The target was an addiction module toxin of the RelE/StbE family from the Rhizobium/Agrobacterium group, and the sequence used may represent a single domain of it. The binding site lay mainly on helices, with a short stretch of strand at one edge. The binder was a nanobody (VHH) of 126 residues.

Target sequence: MNVKFSPQANADLIAIHAYISDRDELAADRILSRLRQATETLGHYPMLGRPGSVADTREFPVHGLPYTIIYRMVSTAQLDIVTVLHQRMLYPPSED

Starting nanobody: EVQLVESGGGLVQPGGSLRLSCAASGRTDNIVGEAWYRQAPGKGRELVAGIQLLGSTNYADSVKGRFTISRDNAKNTLYLQMNSLRPEDTAVYYCVAKFVVLDFDGVSVEWLSYYWGQGTLVTVSS

Folding the sequences together gives this model.
Amino acid sequence: MNVKFSPQANADLIAIHAYISDRDELAADRILSRLRQATETLGHYPMLGRPGSVADTREFPVHGLPYTIIYRMVSTAQLDIVTVLHQRMLYPPSED
Amino acid sequence: EVQLVESGGGLVQPGGSLRLSCAASGRTDNIVGEAWYRQAPGKGRELVAGIQLLGSTNYADSVKGRFTISRDNAKNTLYLQMNSLRPEDTAVYYCVAKFVVLDFDGVSVEWLSYYWGQGTLVTVSS
Repeated sequence: MNVKFSPQANADLIAIHAYISDRDELAADRILSRLRQATETLGHYPMLGRPGSVADTREFPVHGLPYTIIYRMVSTAQLDIVTVLHQRMLYPPSED
Repeated sequence: EVQLVESGGGLVQPGGSLRLSCAASGRTDNIVGEAWYRQAPGKGRELVAGIQLLGSTNYADSVKGRFTISRDNAKNTLYLQMNSLRPEDTAVYYCVAKFVVLDFDGVSVEWLSYYWGQGTLVTVSS
């Protein structure tokens, strides 16, 4: 399947990289590579994630990292990455 | 789709100063880090200074205290202030931007890509 990233997911990946790279750039690069591999895996096996709390979404906790990929199947040929959340954050985000 | 253009190189005497600029144009919102590298004749490229998106900086030991990297976000321009220049600083200096490449056409192979400018020559000679 084609994997596309929402504007929010793109911003999330930049923020994750920025937060980590301010302390350890090599670690930030490695984590981003791990997240890329997870999204490629979801492109091949889109049912690996569990059904999400938001309708029509699925959630894939990335093994060994504190991140969960939120995604949805837009069509039989396209999968959208909606957001990438740290394990301490809620989805959908809290108001306030 | 990103262009990086260095300027500010030239000939300078030891102890002198130069300020290098790198103007970025195109899709600059995916940049996650920027750096200056240099390559002296007959040597490999080496990191001179880097700046992260949140502002943390790092420097090669050989330039600490003499060079300062900075960024003007409004102008999408990276700077390298080089003071107390030495003959061993003679090199071609390159601006480098690190990108998260999520684009598409559905076939991005690398999420982290590096774009290099054309280089600007700095010559420090007595």

Residues are numbered sequentially along each chain, not by an antibody scheme. On the target, the helical part of the site ran from N10 to T39, and the strand supplied V3, K4 and F5. All structures and changes in binding came from computational prediction, and none was measured. Each variant was made from the best design so far, the incumbent, and compared with it.

## Variant 1: Q52→G and K98→I

The predicted affinity of the Q52→G, K98→I variant probably sank below that of the starting design. In CDR2, Q52 had rested against target S21 and D22 and hydrogen-bonded to E25, while K98 in CDR3 had formed salt bridges with target E25 and D29. Neither glycine nor isoleucine can supply those side-chain bonds, which may explain why the variant could not be placed reliably on the target.

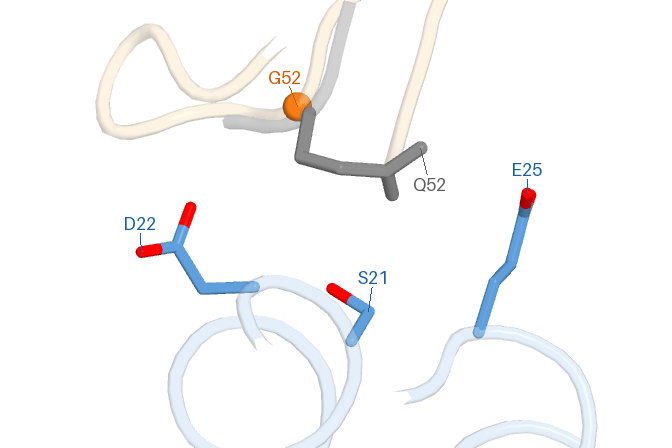
Q52→G is shown on the earlier design's pose, with the old side chain gray, the new residue orange and target S21, D22 and E25 blue. In every panel, a dashed line is a polar contact in that particular model; the text goes by what most predictions agree on, which may be fewer bonds.

## Variant 2: Q52→N and L54→G

Adding Q52→N and L54→G to the binder was expected to weaken binding. Asparagine kept the amide of Q52 on a shorter arm, perhaps too short to reach target E25. Glycine removed the CDR2 leucine side chain that had covered target A18 and D22. No dependable pose emerged to show which change mattered more.

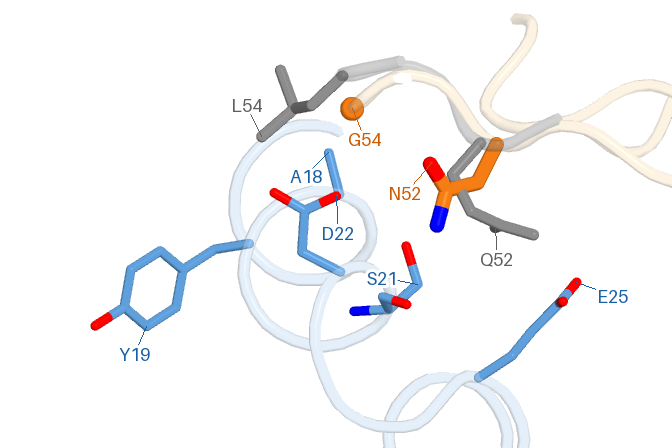
Q52→N and L54→G are shown beside target A18, Y19, S21, D22 and E25.

## Variant 3: L53→Y and K98→N

With L53→Y and K98→N, the modelled interface was likely worse than the incumbent's. L53 in CDR2 had leaned on target A18, but the new complex was too uncertain to locate the tyrosine. Asparagine at binder position 98 was short and neutral, so the loss of charge pairing with target E25 and D29 was a plausible cause.

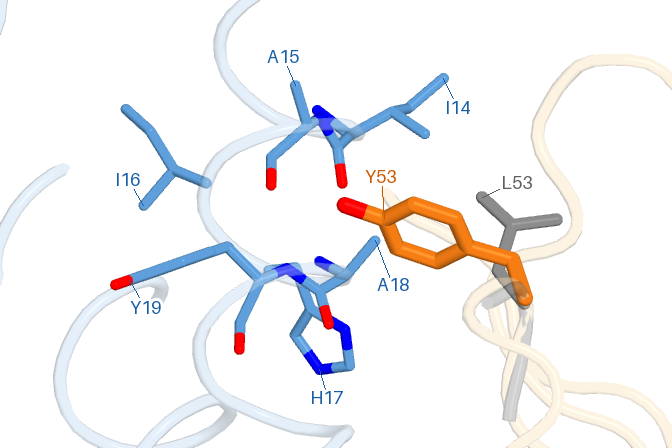
L53→Y is laid onto the earlier pose, next to target residues I14 to Y19.

## Variant 4: V32→Y and V100→L

Together, V32→Y and V100→L were a predicted loss for binding. Binder V32 in CDR1 had touched target H17, and V100 in CDR3 had sat against target I14 and L32. The variant had no trustworthy pose. Tyrosine may have been too bulky, or leucine, which branches farther from the backbone than valine, may have fitted poorly.

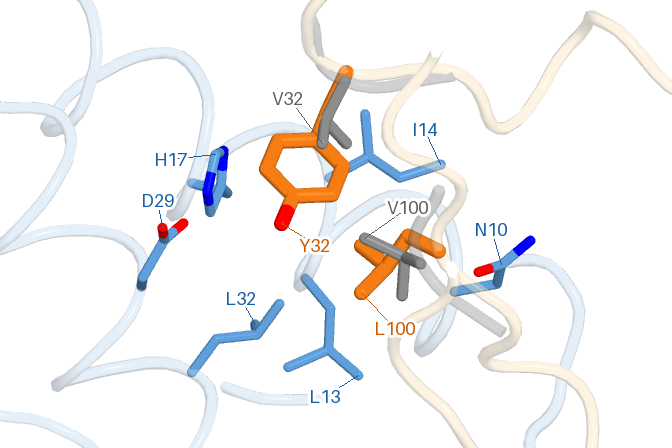
V32→Y and V100→L are laid onto the earlier pose, near target I14, H17 and L32.

## Variant 5: N30→K and L112→R

By the model's reckoning, the N30→K, L112→R variant was a weaker binder than the incumbent. N30 in CDR1 had only grazed target I14, whereas L112 in CDR3 had lain against target D29 and L32. Arginine might in principle pair with that aspartate, but no reliable pose supported this. Placing a charge beside the target's leucine may instead have cost nonpolar packing.

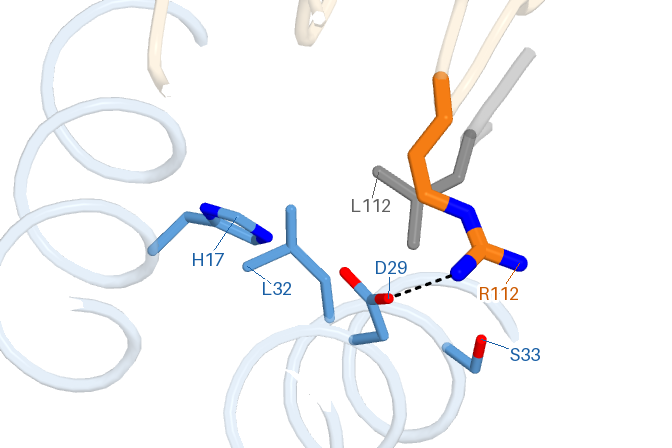
L112→R is shown with target H17, D29, L32 and S33.

## Variant 6: G55→N and K98→Q

The computed affinity of the G55→N, K98→Q variant probably fell below the incumbent's. G55 in CDR2 had made only marginal contact with target D22, and the new contacts could not be assigned. Glutamine retained much of the length of K98 without its charge. All three replacements of this lysine had now fared worse, suggesting that its salt bridges mattered, although none was tested alone.

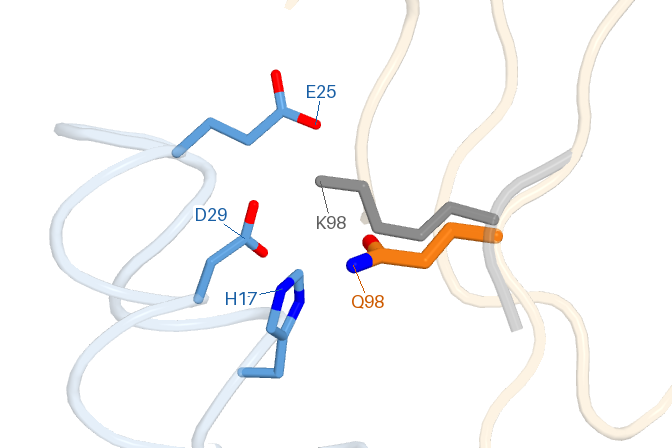
K98→Q is laid onto the earlier pose, facing target H17, E25 and D29.

## Variant 7: V100→Y and W111→E

Introducing V100→Y and W111→E was predicted to loosen binding. W111 in CDR3 had occupied a largely hydrophobic patch formed by target F5, L13, L32, L35, R36 and T39. A charged glutamate would cover that surface poorly, even with an arginine nearby, and tyrosine at binder position 100 may have crowded target I14 and L32. Without a settled pose, both explanations remained inferences.

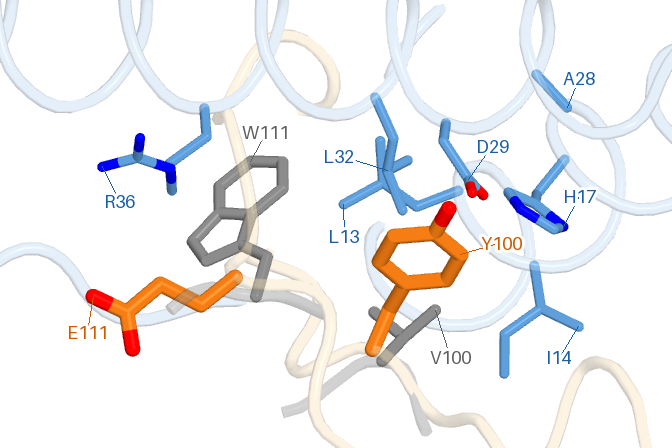
W111→E and V100→Y are laid onto the earlier pose, among target L13, I14, H17, L32 and R36.

## Variant 8: L53→Y and W111→Q

The computed interface for L53→Y with W111→Q was likely poorer than the incumbent's. Again the binder could not be positioned with confidence. Glutamine avoided a charge but still offered target F5, L13 and L32 a small polar group in place of a broad ring. The tyrosine near target A18 may also have contributed. The starting design remained the incumbent.

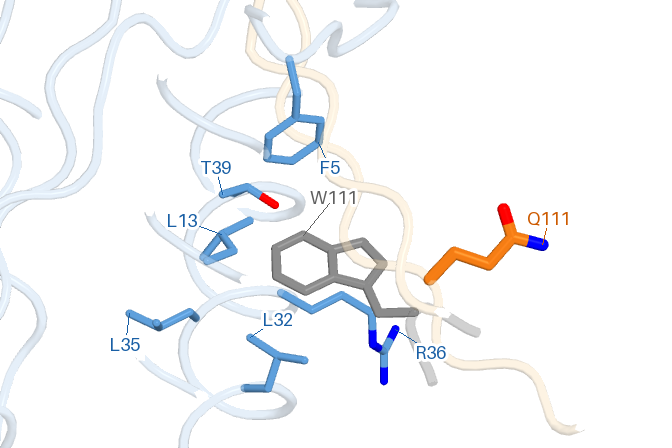
W111→Q is laid onto the earlier pose, with target F5, L13, L32, L35, R36 and T39.

## Variant 9: L53→R and V100→I

The pair L53→R and V100→I was a predicted gain for binding. R53 kept the contact with target A18 and also reached I14, as arginine's long aliphatic stem allows. I100 retained target I14 and L32 and added H17. Isoleucine preserves valine's branching while adding a carbon, so it may have filled spare room without disturbing the fit. The credit could not be divided, and both substitutions were carried forward.

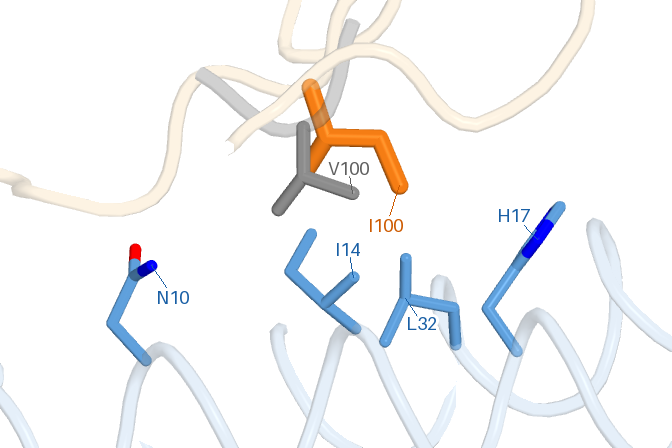
V100→I is shown with target N10, I14, H17 and L32.

## Variant 10: F99→V and E110→D

The model judged the F99→V, E110→D variant a far stronger binder than the incumbent. Binder position 99 had no persistent target contact before or after, and shortening the acid at position 110 brought only a glancing contact with target R36 where there had been no steady one. These contacts did not explain so large a gain, though a change in the shape of CDR3 was possible. Both substitutions entered the incumbent.

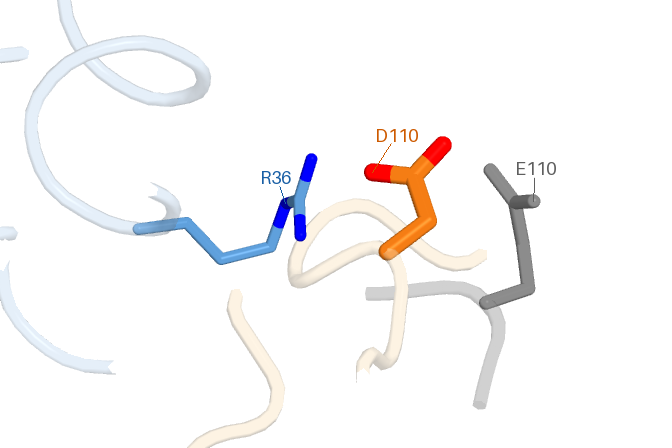
E110→D is shown beside target R36.

## Variant 11: F104→D and W111→L

The predicted affinity of the F104→D, W111→L variant probably dropped far below the incumbent's. L111 still met target F5, L32 and R36 but lost the tryptophan's contacts with L13 and L35, suggesting that hydrophobicity without sufficient size was inadequate. Position 104 in CDR3 held no steady contact in either form. Elsewhere, binder N30 lost its hold on target N10 and I14, and binder L102 left target F5.

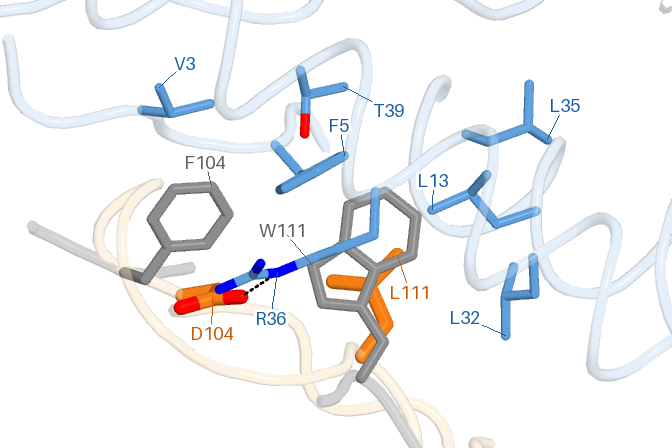
W111→L and F104→D are shown with target V3, F5, L13, L32, L35 and R36.

## Variant 12: F104→G and W111→L

Adding F104→G and W111→L was expected to make binding much weaker. G104 merely brushed target V3, L111 again missed target L13 and L35, and binder N30 lost the same contacts. A large loss with two different residues at position 104 pointed to the shared W111→L, although both variants also lacked the phenylalanine.

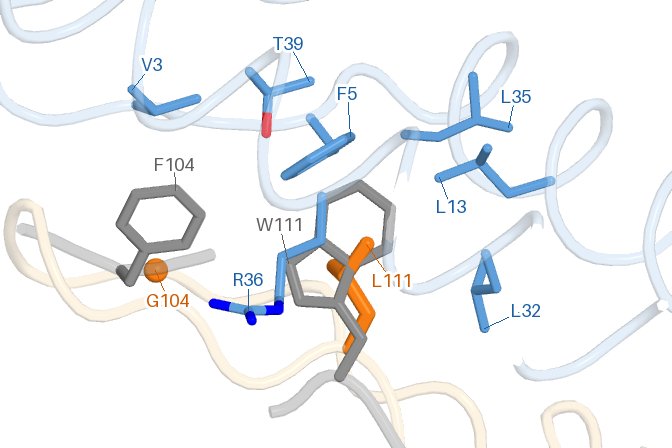
W111→L and F104→G are shown with target V3, F5, L13, L32, L35 and R36.

## Variant 13: S56→G and D110→R

With S56→G and D110→R, the predicted interface was likely worse than the incumbent's. Glycine kept the CDR2 backbone hydrogen bond to target D22 but gave up the serine's packing and its bond to that residue's backbone. R110 lost the light contact with target R36, possibly through repulsion between like charges, and binder N30 lost its hydrogen bond to target N10. Either substitution could have been responsible.

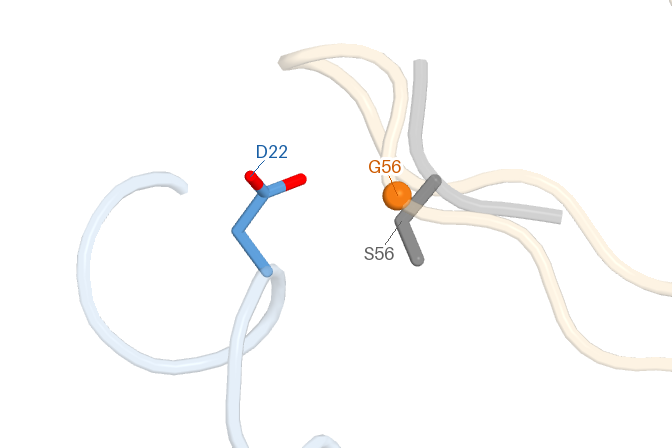
S56→G is shown beside target D22.

## Variant 14: V32→K and D103→W

Combining V32→K and D103→W was a large predicted loss for binding. No credible pose remained. Lysine put a long, charged chain where a compact valine had met target H17, and the earlier tyrosine result also fitted a preference for a small residue there. D103 had lacked steady target contact, but tryptophan could have disturbed CDR3.

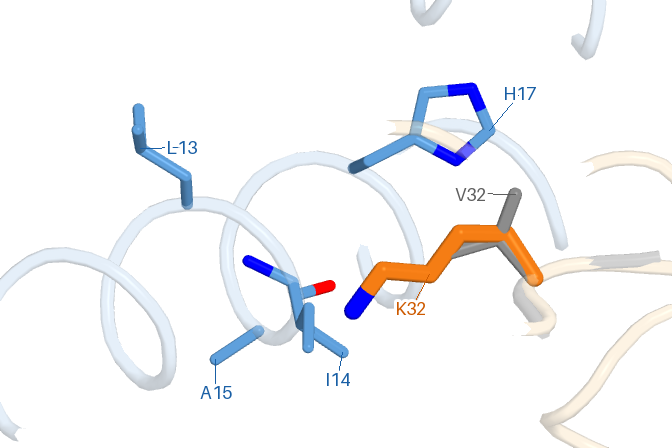
V32→K is laid onto the earlier pose, near target L13, I14, A15 and H17.

## Variant 15: D110→I and L112→Y

In the model's estimate, the D110→I, L112→Y variant was about as good a binder as the incumbent. I110 settled against target F5, L13, L32 and R36. Y112 exchanged target L32 for H17 and added a hydrogen bond to D29. Binder L102 gained target I14, and binder S108 gained target K4 and F5, but the hydrogen bonds from binder Q52 and N30 to target E25 and N10 disappeared. Gains and losses may have cancelled, and neither substitution was kept.

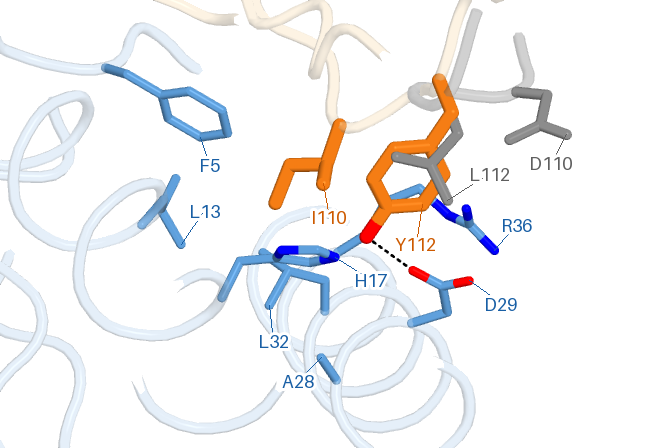
D110→I and L112→Y are shown near target F5, L13, H17, D29, L32 and R36, with the old binder laid onto the new pose.

## Variant 16: L54→Y and D105→L

The computed affinity of the L54→Y, D105→L variant probably stayed level with the incumbent's. Y54 preserved the contacts with target A18 and D22 and extended to Y19, while position 105 in CDR3 had no lasting contact either way. The larger ring seemed tolerated without evident benefit, and the incumbent was retained.

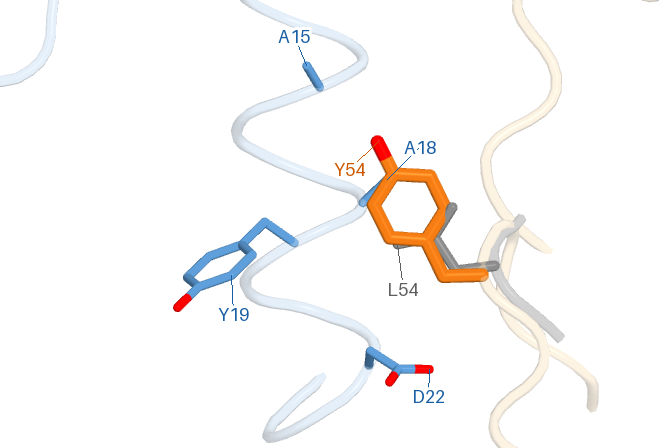
L54→Y is shown with target A15, A18, Y19 and D22.

## Variant 17: F104→D and D105→N

Adding F104→D and D105→N was predicted to tighten binding. Neither position engaged the target steadily before or after, and binder N30 lost its contacts with target N10 and I14, so the contacts did not explain the gain. Aspartate and asparagine often suit turns and may have favored a useful loop shape. Both were kept. The presence of F104→D here strengthened the case that W111→L had caused the earlier large losses.

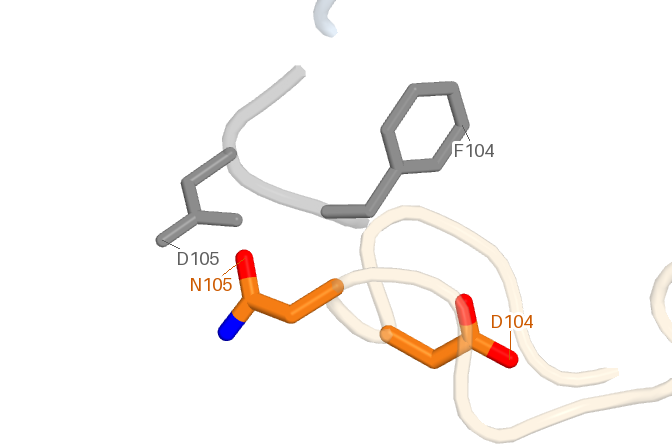
F104→D and D105→N are shown with the old binder laid onto the new pose and no target residue near enough to draw.

## The resulting design and the target's preferences

Variant 17 was the best design overall, carrying L53→R, F99→V, V100→I, F104→D, D105→N and E110→D. Its interface was modelled with confidence, and its predicted binding was far better than that of the starting design.

Final nanobody: EVQLVESGGGLVQPGGSLRLSCAASGRTDNIVGEAWYRQAPGKGRELVAGIQRLGSTNYADSVKGRFTISRDNAKNTLYLQMNSLRPEDTAVYYCVAKVIVLDDNGVSVDWLSYYWGQGTLVTVSS

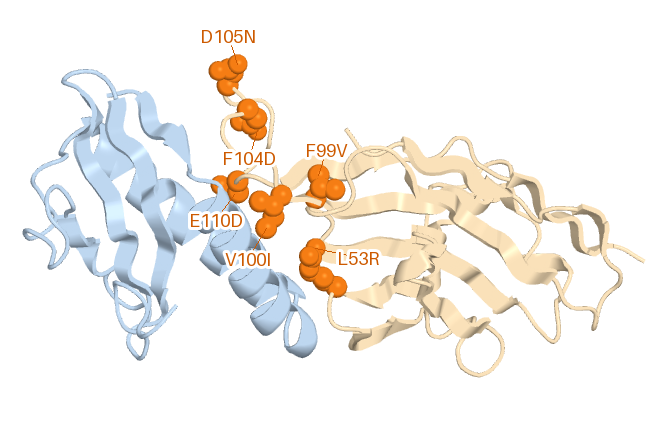
The final complex is shown with the target pale blue, the binder pale orange and the side chains that differ from the start as orange spheres.

The predictions favored a binder that served both a hydrophobic and an acidic region of the target. On the hydrophobic side, they favored the large aromatic W111 against target F5, L13, L32 and L35, a compact branched residue such as I100 against target I14, H17 and L32, and a small V32 beside target H17. Binder L102, L112 and R53 extended this packing.

On the acidic side, they favored a positive K98 between target E25 and D29, with binder Q52 hydrogen-bonding to target S21 and E25, and binder S56 to target D22. Leucine or tyrosine at binder position 54 could cover target A18 and D22. Within CDR3, V99 with D110, which bonded to target S33 in the final model, and D104 with N105 were favored as pairs, despite little direct contact.

The changes to avoid, by these predictions, were shrinking W111 or making it polar, neutralizing K98, enlarging binder V32, trimming the hydrogen-bonding side chains of CDR2, and placing arginine at binder position 110 or 112. Because every substitution came with a partner, the evidence was firmest for W111 and K98, where several different replacements pointed the same way.